# A nanobody against a Cytophagales glutaredoxin, mutant by mutant

The target is a glutaredoxin from Cytophagales, and the starting binder is a 122-residue nanobody, numbered sequentially rather than by an antibody scheme.

Target sequence: MRVHPSELYFYHSSAQSNDKQTKAYAKSLTKFVNEIDVINEPITATKWNEILGMLELRPKDLLNRSHPDYQNQIAGKDWDDEGWINILVKFPHLISSPIAIYKNKAVFCKTPTDILKLD

Starting nanobody: QVQLQESGGGLVQAGGSLRLSCAASGNLDNIIFTGWYRQAPGKERELVAGINRHGNTAYADSVKGRFTISRDNAKNTVYLQMNSLKPEDTAVYYCAVIERSPYNPNGVIEYWGQGTQVTVSS

Co-folded model of the target and the binder:
Amino acid sequence: MRVHPSELYFYHSSAQSNDKQTKAYAKSLTKFVNEIDVINEPITATKWNEILGMLELRPKDLLNRSHPDYQNQIAGKDWDDEGWINILVKFPHLISSPIAIYKNKAVFCKTPTDILKLD
Amino acid sequence: QVQLQESGGGLVQAGGSLRLSCAASGNLDNIIFTGWYRQAPGKERELVAGINRHGNTAYADSVKGRFTISRDNAKNTVYLQMNSLKPEDTAVYYCAVIERSPYNPNGVIEYWGQGTQVTVSS
């Protein structure tokens, strides 16, 4: 439960080059954009479960599956639910797009304009 | 469908002003955001200013304090007032509207204008 209803939480990977446009759109939603670089501020398994619950997505849906680390270490193996969460914890650089959380809604921003759905 | 008509571009001396207009027509019920974008030669298109359906605005850092976006709901027109223009503002300026997709609740549809040239001479 947030005490700051005007705050947007912007989770992104510093390995991802396209976040600039999405952040620009985020500023049309609120002045208070909290940027969290998932590389520099590791996200716990508990937090990942909360984020995925709000997104209504599977862990696999967040990942750049064409990346060599995915292909070499993740693809083609049977992972249980805990294993998939641990993959998000271990491989934050595979997060393919920003995640925005605002007013108890979350969006996975596959394109920069997707963040506008939080309106 | 949404149709967009841009106007107001041209040649102006550094320090001058221009006002761009973007008139929207068609089915406007699902528009959630209207923005002005620009693309200079050799650069990617970037958001310059935007206004959402609630009237909240956002600006690129390079134009804050110089450009103002506004909307006239009676005319379905969004304006970009560009003051204190610099040669670096030279670009093709595009209006775009973003609507919520009726076919994909996690998607949006983008409609783009044809673009209008803004040239700022030293």

All structures and binding effects here come from computation, not experiment.

The nanobody sits across two helical stretches of the target. Its framework and CDR2 meet the first, around target Ala24, Tyr25 and Ser28, while CDR3 meets the second, at Thr113, Leu116 and Lys117. CDR1 bridges them, and CDR2 also reaches the target's terminal Asp119. Each mutant is built on the baseline, meaning the best design so far, and compared with it.

## 1. H54R

The binder's His54, in CDR2, hydrogen-bonds to target Asp119. H54R appears, by prediction, to impair binding. No reliable complex emerges. Arginine could in principle pair with aspartate, but may be too long here or be repelled by the neighboring Arg53.

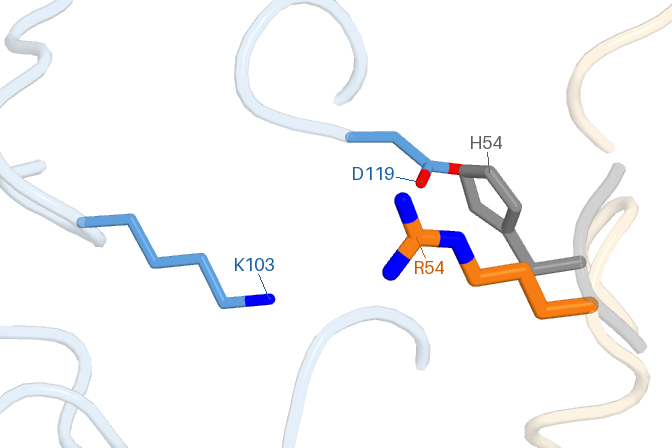
H54R near target Lys103 and Asp119, with the old side chain gray, the new one orange and target residues blue. Dashes in these pictures mark polar contacts in a single prediction; the text follows the consensus of the predictions, so the two can differ.

## 2. N56R and A58T

In CDR2, Asn56 grazes target Ser28 and Leu29, while Ala58 rests against Lys27 and Ser28. Set against the baseline, this mutant has superior predicted binding, and both changes are carried forward.

Arg56 lies along target Ser28, Leu29 and Thr30. Thr58 touches Ala24 and Ser28 and hydrogen-bonds to the Ala24 backbone. Together these gains probably outweigh a lost backbone hydrogen bond from binder Leu47 to target Gln21, though neither change can be credited alone.

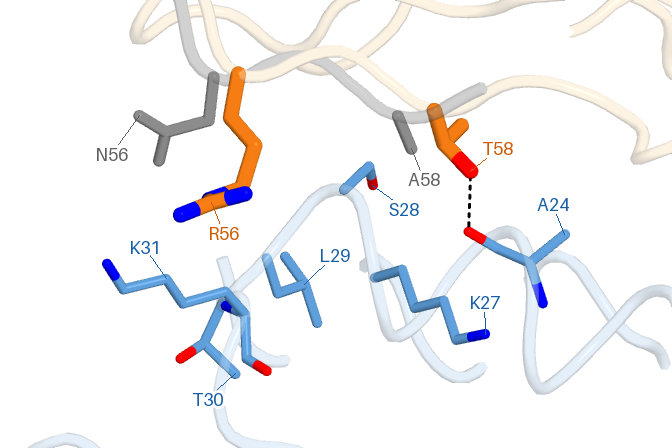
N56R and A58T beside target Ala24 and Lys27 through Lys31.

## 3. F33Y and R53N

CDR1's Phe33 nestles against target Tyr25, Ser28 and Leu116, and CDR2's Arg53 forms a salt bridge with Asp119. In simulations, the mutant binds far less favorably than the baseline. Its placement is uncertain. Burying a hydroxyl, losing the salt bridge, or both could be responsible.

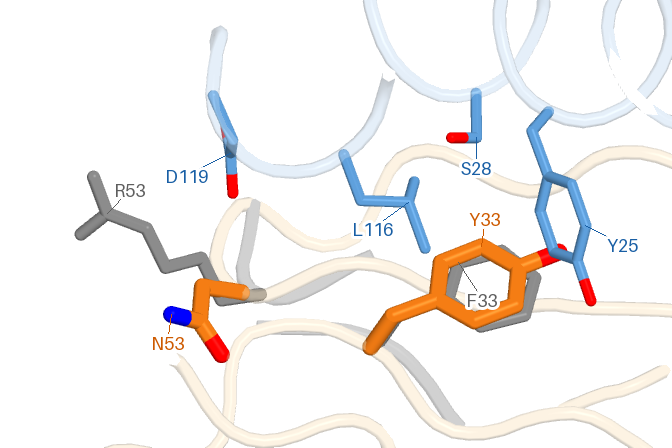
F33Y and R53N with target Tyr25, Ser28, Leu116 and Asp119.

## 4. N52L

Asn52, in CDR2, hydrogen-bonds to the backbone of target Ser28. With N52L, the binder's modelled hold is much weaker. No dependable structure results, but leucine's side chain cannot hydrogen-bond, which is a likely cause.

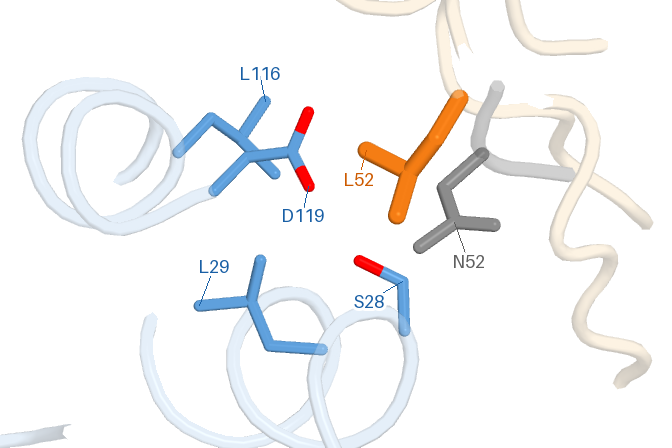
N52L among target Ser28, Leu29, Leu116 and Asp119.

## 5. I32F

CDR1's Ile32 leans on target Leu116. Predicted affinity for I32F is compromised. Phe32 only brushes Leu116 and Asp119, and binder Lys64 sits near the similarly charged target Lys27. The flat ring apparently fits less well than a branched aliphatic chain.

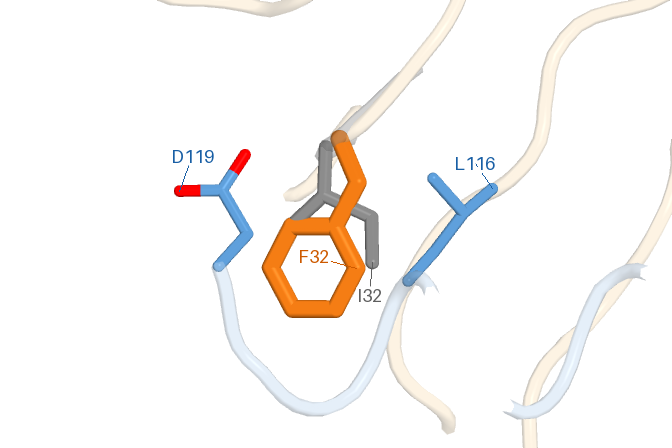
I32F next to target Leu116 and Asp119.

## 6. N52R and N106V

Asn52 bonds to the target's Ser28 backbone, while CDR3's Asn106 uses its own backbone to hydrogen-bond to target Lys117. The pair appears to impair computed binding severely. The model finds no convincing arrangement. Arginine may crowd position 52, or valine may distort CDR3.

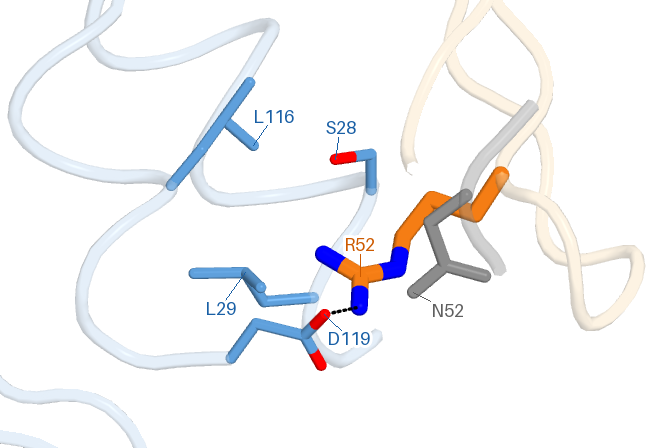
N52R among target Ser28, Leu29, Leu116 and Asp119.

## 7. G107A

Gly107, in CDR3, makes glancing contact with target Lys117. Compared with the baseline, G107A has superior predicted binding and becomes the new baseline.

Ala107 itself is still only just in contact. However, binder Arg100 now rests against Lys117, and the backbone of framework Arg45 hydrogen-bonds to target Gln21. Alanine restricts backbone motion more than glycine does, so it may steady the loop in a useful shape.

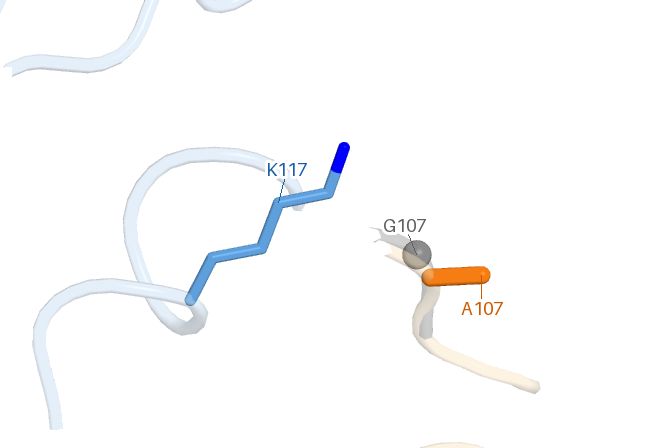
G107A beside target Lys117.

## 8. N106I

This time Asn106, with its backbone bond to target Lys117, changes alone. In simulations, N106I binds far less favorably than the baseline, and its position on the target is unresolved. Isoleucine keeps the same backbone atoms, so the effect may be indirect: asparagine tolerates turn shapes that β-branched isoleucine and valine resist.

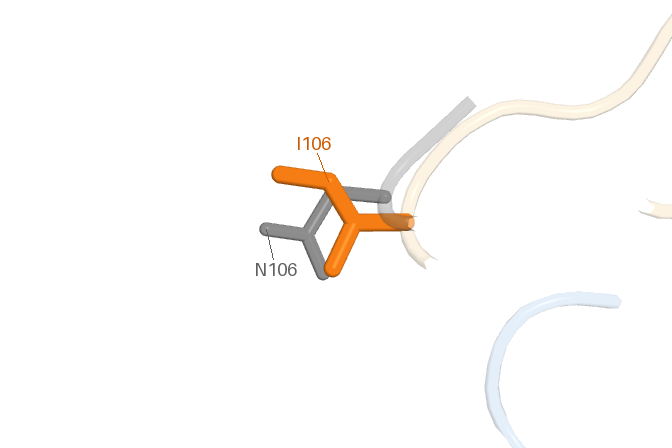
N106I, with no target residue close enough to be drawn.

## 9. I32A

In the current baseline, Ile32 touches target Leu116 and Asp119. With I32A, the predicted hold is much weaker. Ala32 scarcely reaches Asp119 and leaves Leu116, while binder Val108 loses contact with target Thr113. Since phenylalanine also fares worse, this site seems to need the right shape as well as enough bulk.

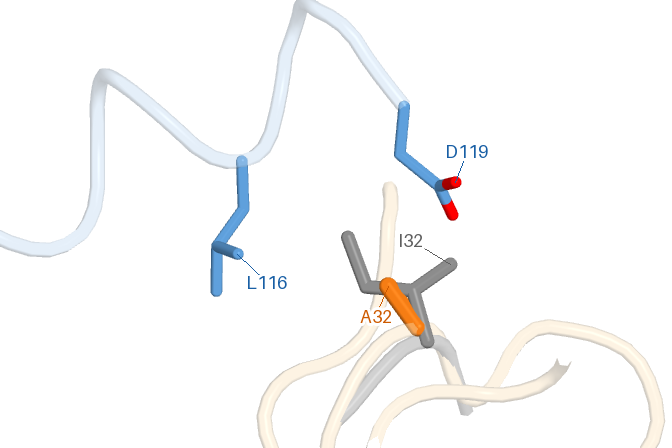
I32A next to target Leu116 and Asp119.

## 10. N52S

Asn52 both touches target Ser28 and bonds to its backbone. Predicted affinity for N52S is essentially unaltered, so the baseline keeps asparagine.

Ser52 preserves both interactions, suggesting that a small hydrogen-bonding side chain suffices. Elsewhere, binder Arg56 trades target Leu29 for Lys27, Thr58 leaves Lys27, and Arg45 loses its bond to Gln21, with little net effect.

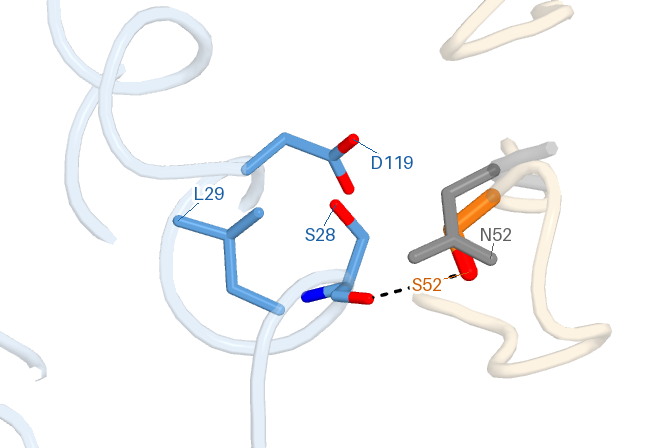
N52S near target Ser28, Leu29 and Asp119.

## 11. V108G

CDR3's Val108 sits against target Thr113. V108G appears to impair modelled binding greatly. Gly108 makes no lasting contact, and the Arg45 and Arg100 contacts gained in mutant 7 disappear, although binder His54 regains its bond to target Asp119. Glycine probably both removes packing and loosens the loop.

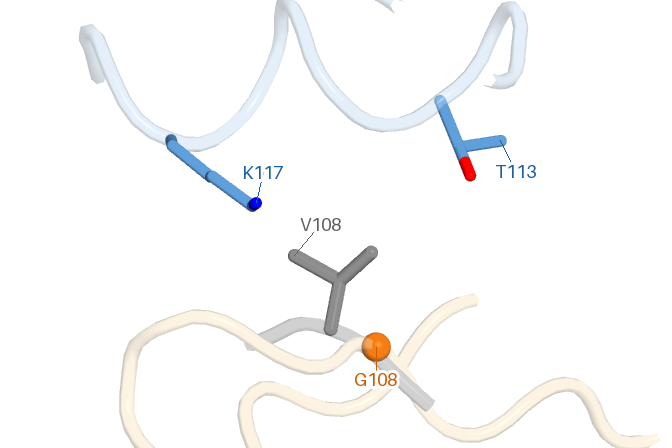
V108G near target Thr113 and Lys117.

## 12. N52L with Ala107 present

Leucine again replaces Asn52, the partner of target Ser28, now on the newer baseline. Its predicted binding is far inferior.

Leu52 meets target Leu29 but loses the Ser28 hydrogen bond. Binder Arg56 picks up bonds to the Lys27 and Ser28 backbone, while Arg53 loses packing against Asp119, and Thr58 against Ala24 and Lys27. A hydrophobic contact seems a poor substitute for the bond that asparagine and serine share.

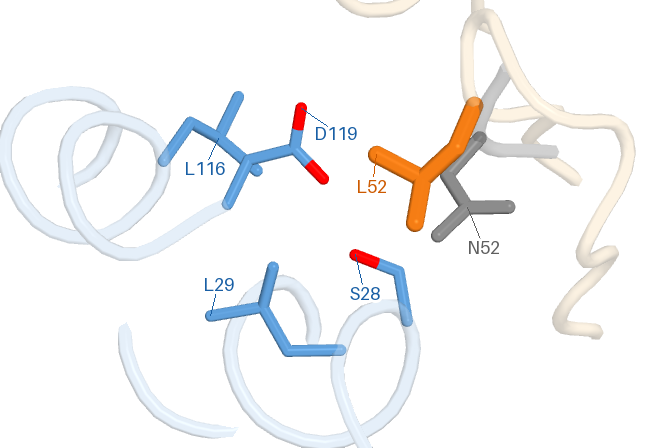
N52L among target Ser28, Leu29, Leu116 and Asp119.

## 13. R56V and R100Y

Arg56 lies along target Ser28 to Thr30, and CDR3's Arg100 touches target Lys117 and bonds to its backbone. In simulations, this mutant binds far less favorably than the baseline. No trustworthy complex is found. Valine lacks arginine's reach and tyrosine its flexibility, but their effects cannot be separated.

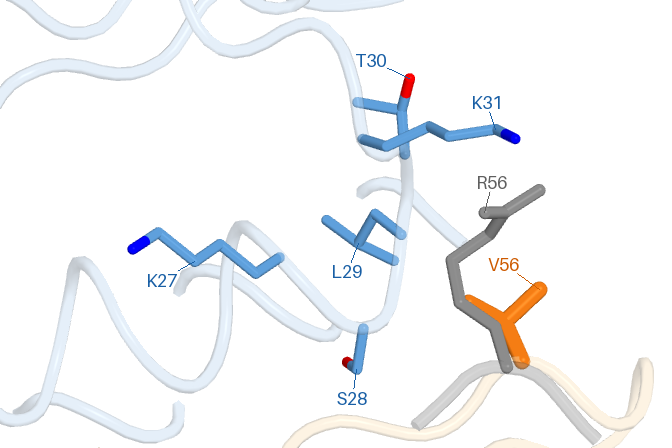
R56V beside target Lys27 through Lys31.

## 14. R53K and T58N

Arg53 pairs with target Asp119, while Thr58 bonds to the Ala24 backbone and touches Ala24, Lys27 and Ser28. With both changes, the computed hold is weaker.

Lys53 keeps the positive charge but loses the salt bridge. Asn58 retains the hydrogen bond yet packs only against Ser28. Either loss could explain the decline, which a new packing contact between binder Glu110 and target Thr113 does not offset.

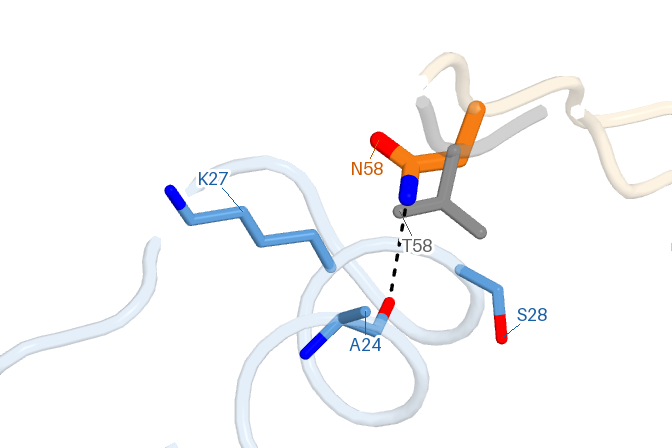
T58N beside target Ala24, Lys27 and Ser28.

## 15. V108L

Val108 contacts target Thr113 in the baseline. Predicted affinity for V108L is improved, and the change is kept. Leu108 settles against target Leu116 and Lys117 instead. Its extra carbon likely lets it reach a more hydrophobic patch, formed by leucine and the hydrocarbon stem of lysine.

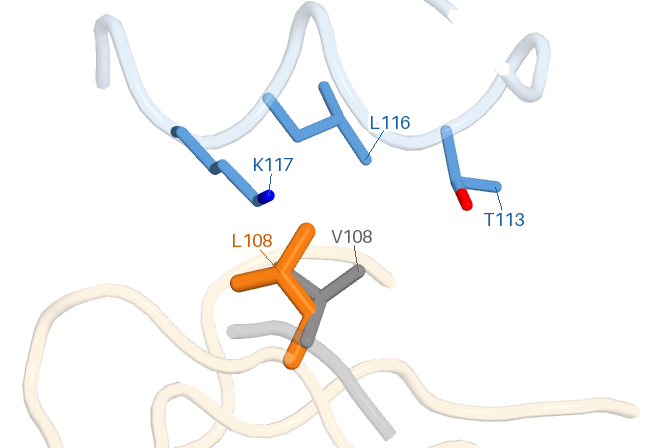
V108L with target Thr113, Leu116 and Lys117.

## 16. F33S

Phe33 spans the two helices, touching target Tyr25, Ser28 and Leu116. F33S appears to impair predicted binding sharply. The binder has no well-defined placement, plausibly because small, polar serine cannot fill the space the ring occupies.

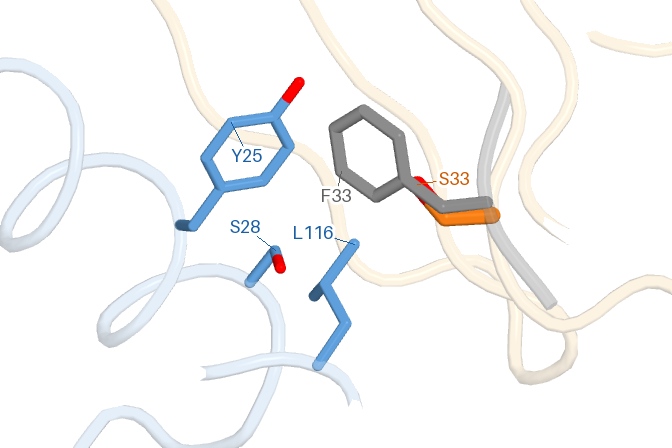
F33S facing target Tyr25, Ser28 and Leu116.

## 17. F33G

Here the side chain lying against target Tyr25, Ser28 and Leu116 is removed entirely. Relative to the baseline, modelled binding is far inferior. The complex is again uncertain, and the result supports the inference that position 33 needs nonpolar bulk.

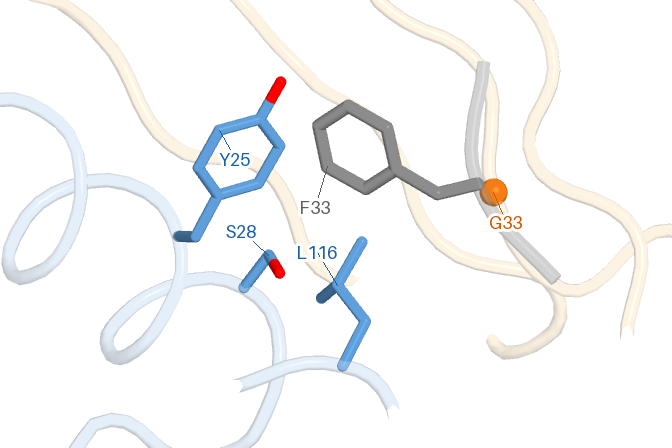
F33G facing target Tyr25, Ser28 and Leu116.

## 18. L108N

Leu108 rests on target Leu116 and Lys117. In simulations, L108N binds far less favorably than the baseline. Asn108 hydrogen-bonds to the Thr113 backbone but gives up leucine's contacts. Binder Ile32 and Arg53 also lose packing against target Asp119, and Asn52 against Ser28. As the two side chains are similar in size, polarity is the likely problem.

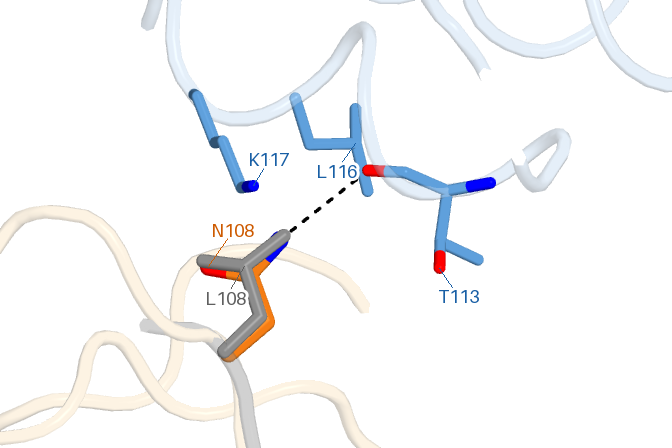
L108N with target Thr113, Leu116 and Lys117.

## The final design and what the target wants

The best design is mutant 15, which carries N56R, A58T, G107A and V108L. It is predicted to bind far better than the start, with a confidently modelled interface.

Final nanobody: QVQLQESGGGLVQAGGSLRLSCAASGNLDNIIFTGWYRQAPGKERELVAGINRHGRTTYADSVKGRFTISRDNAKNTVYLQMNSLKPEDTAVYYCAVIERSPYNPNALIEYWGQGTQVTVSS

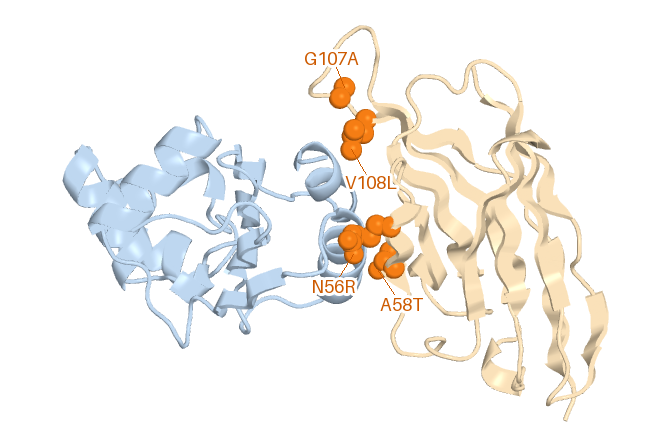
The final complex, with the target pale blue, the binder pale orange and side chains that differ from the start as orange spheres.

The predictions favor a well-fitted hydrophobic center around target Leu116, supplied by binder Ile32, Phe33 and Leu108. Ile98 also touches it, and framework Tyr37 and Leu47 cover target Tyr25, though these three remain untested.

Around that center, they favor a small hydrogen-bonding residue, asparagine or serine, at binder position 52 for the target's Ser28 backbone. Arg56 and Thr58 are favored together along the first helix and the loop after it. Arg53 pairs with target Asp119 and Arg100 with the Lys117 backbone, although neither is changed alone. In CDR3, Asn106 and Ala107 seem to serve loop shape.

The predictions argue against shrinking positions 32, 33 or 108, and against phenylalanine at 32, leucine at 52, arginine at 54 and isoleucine at 106. They also disfavor trading the nonpolar packing of position 108 for a hydrogen bond.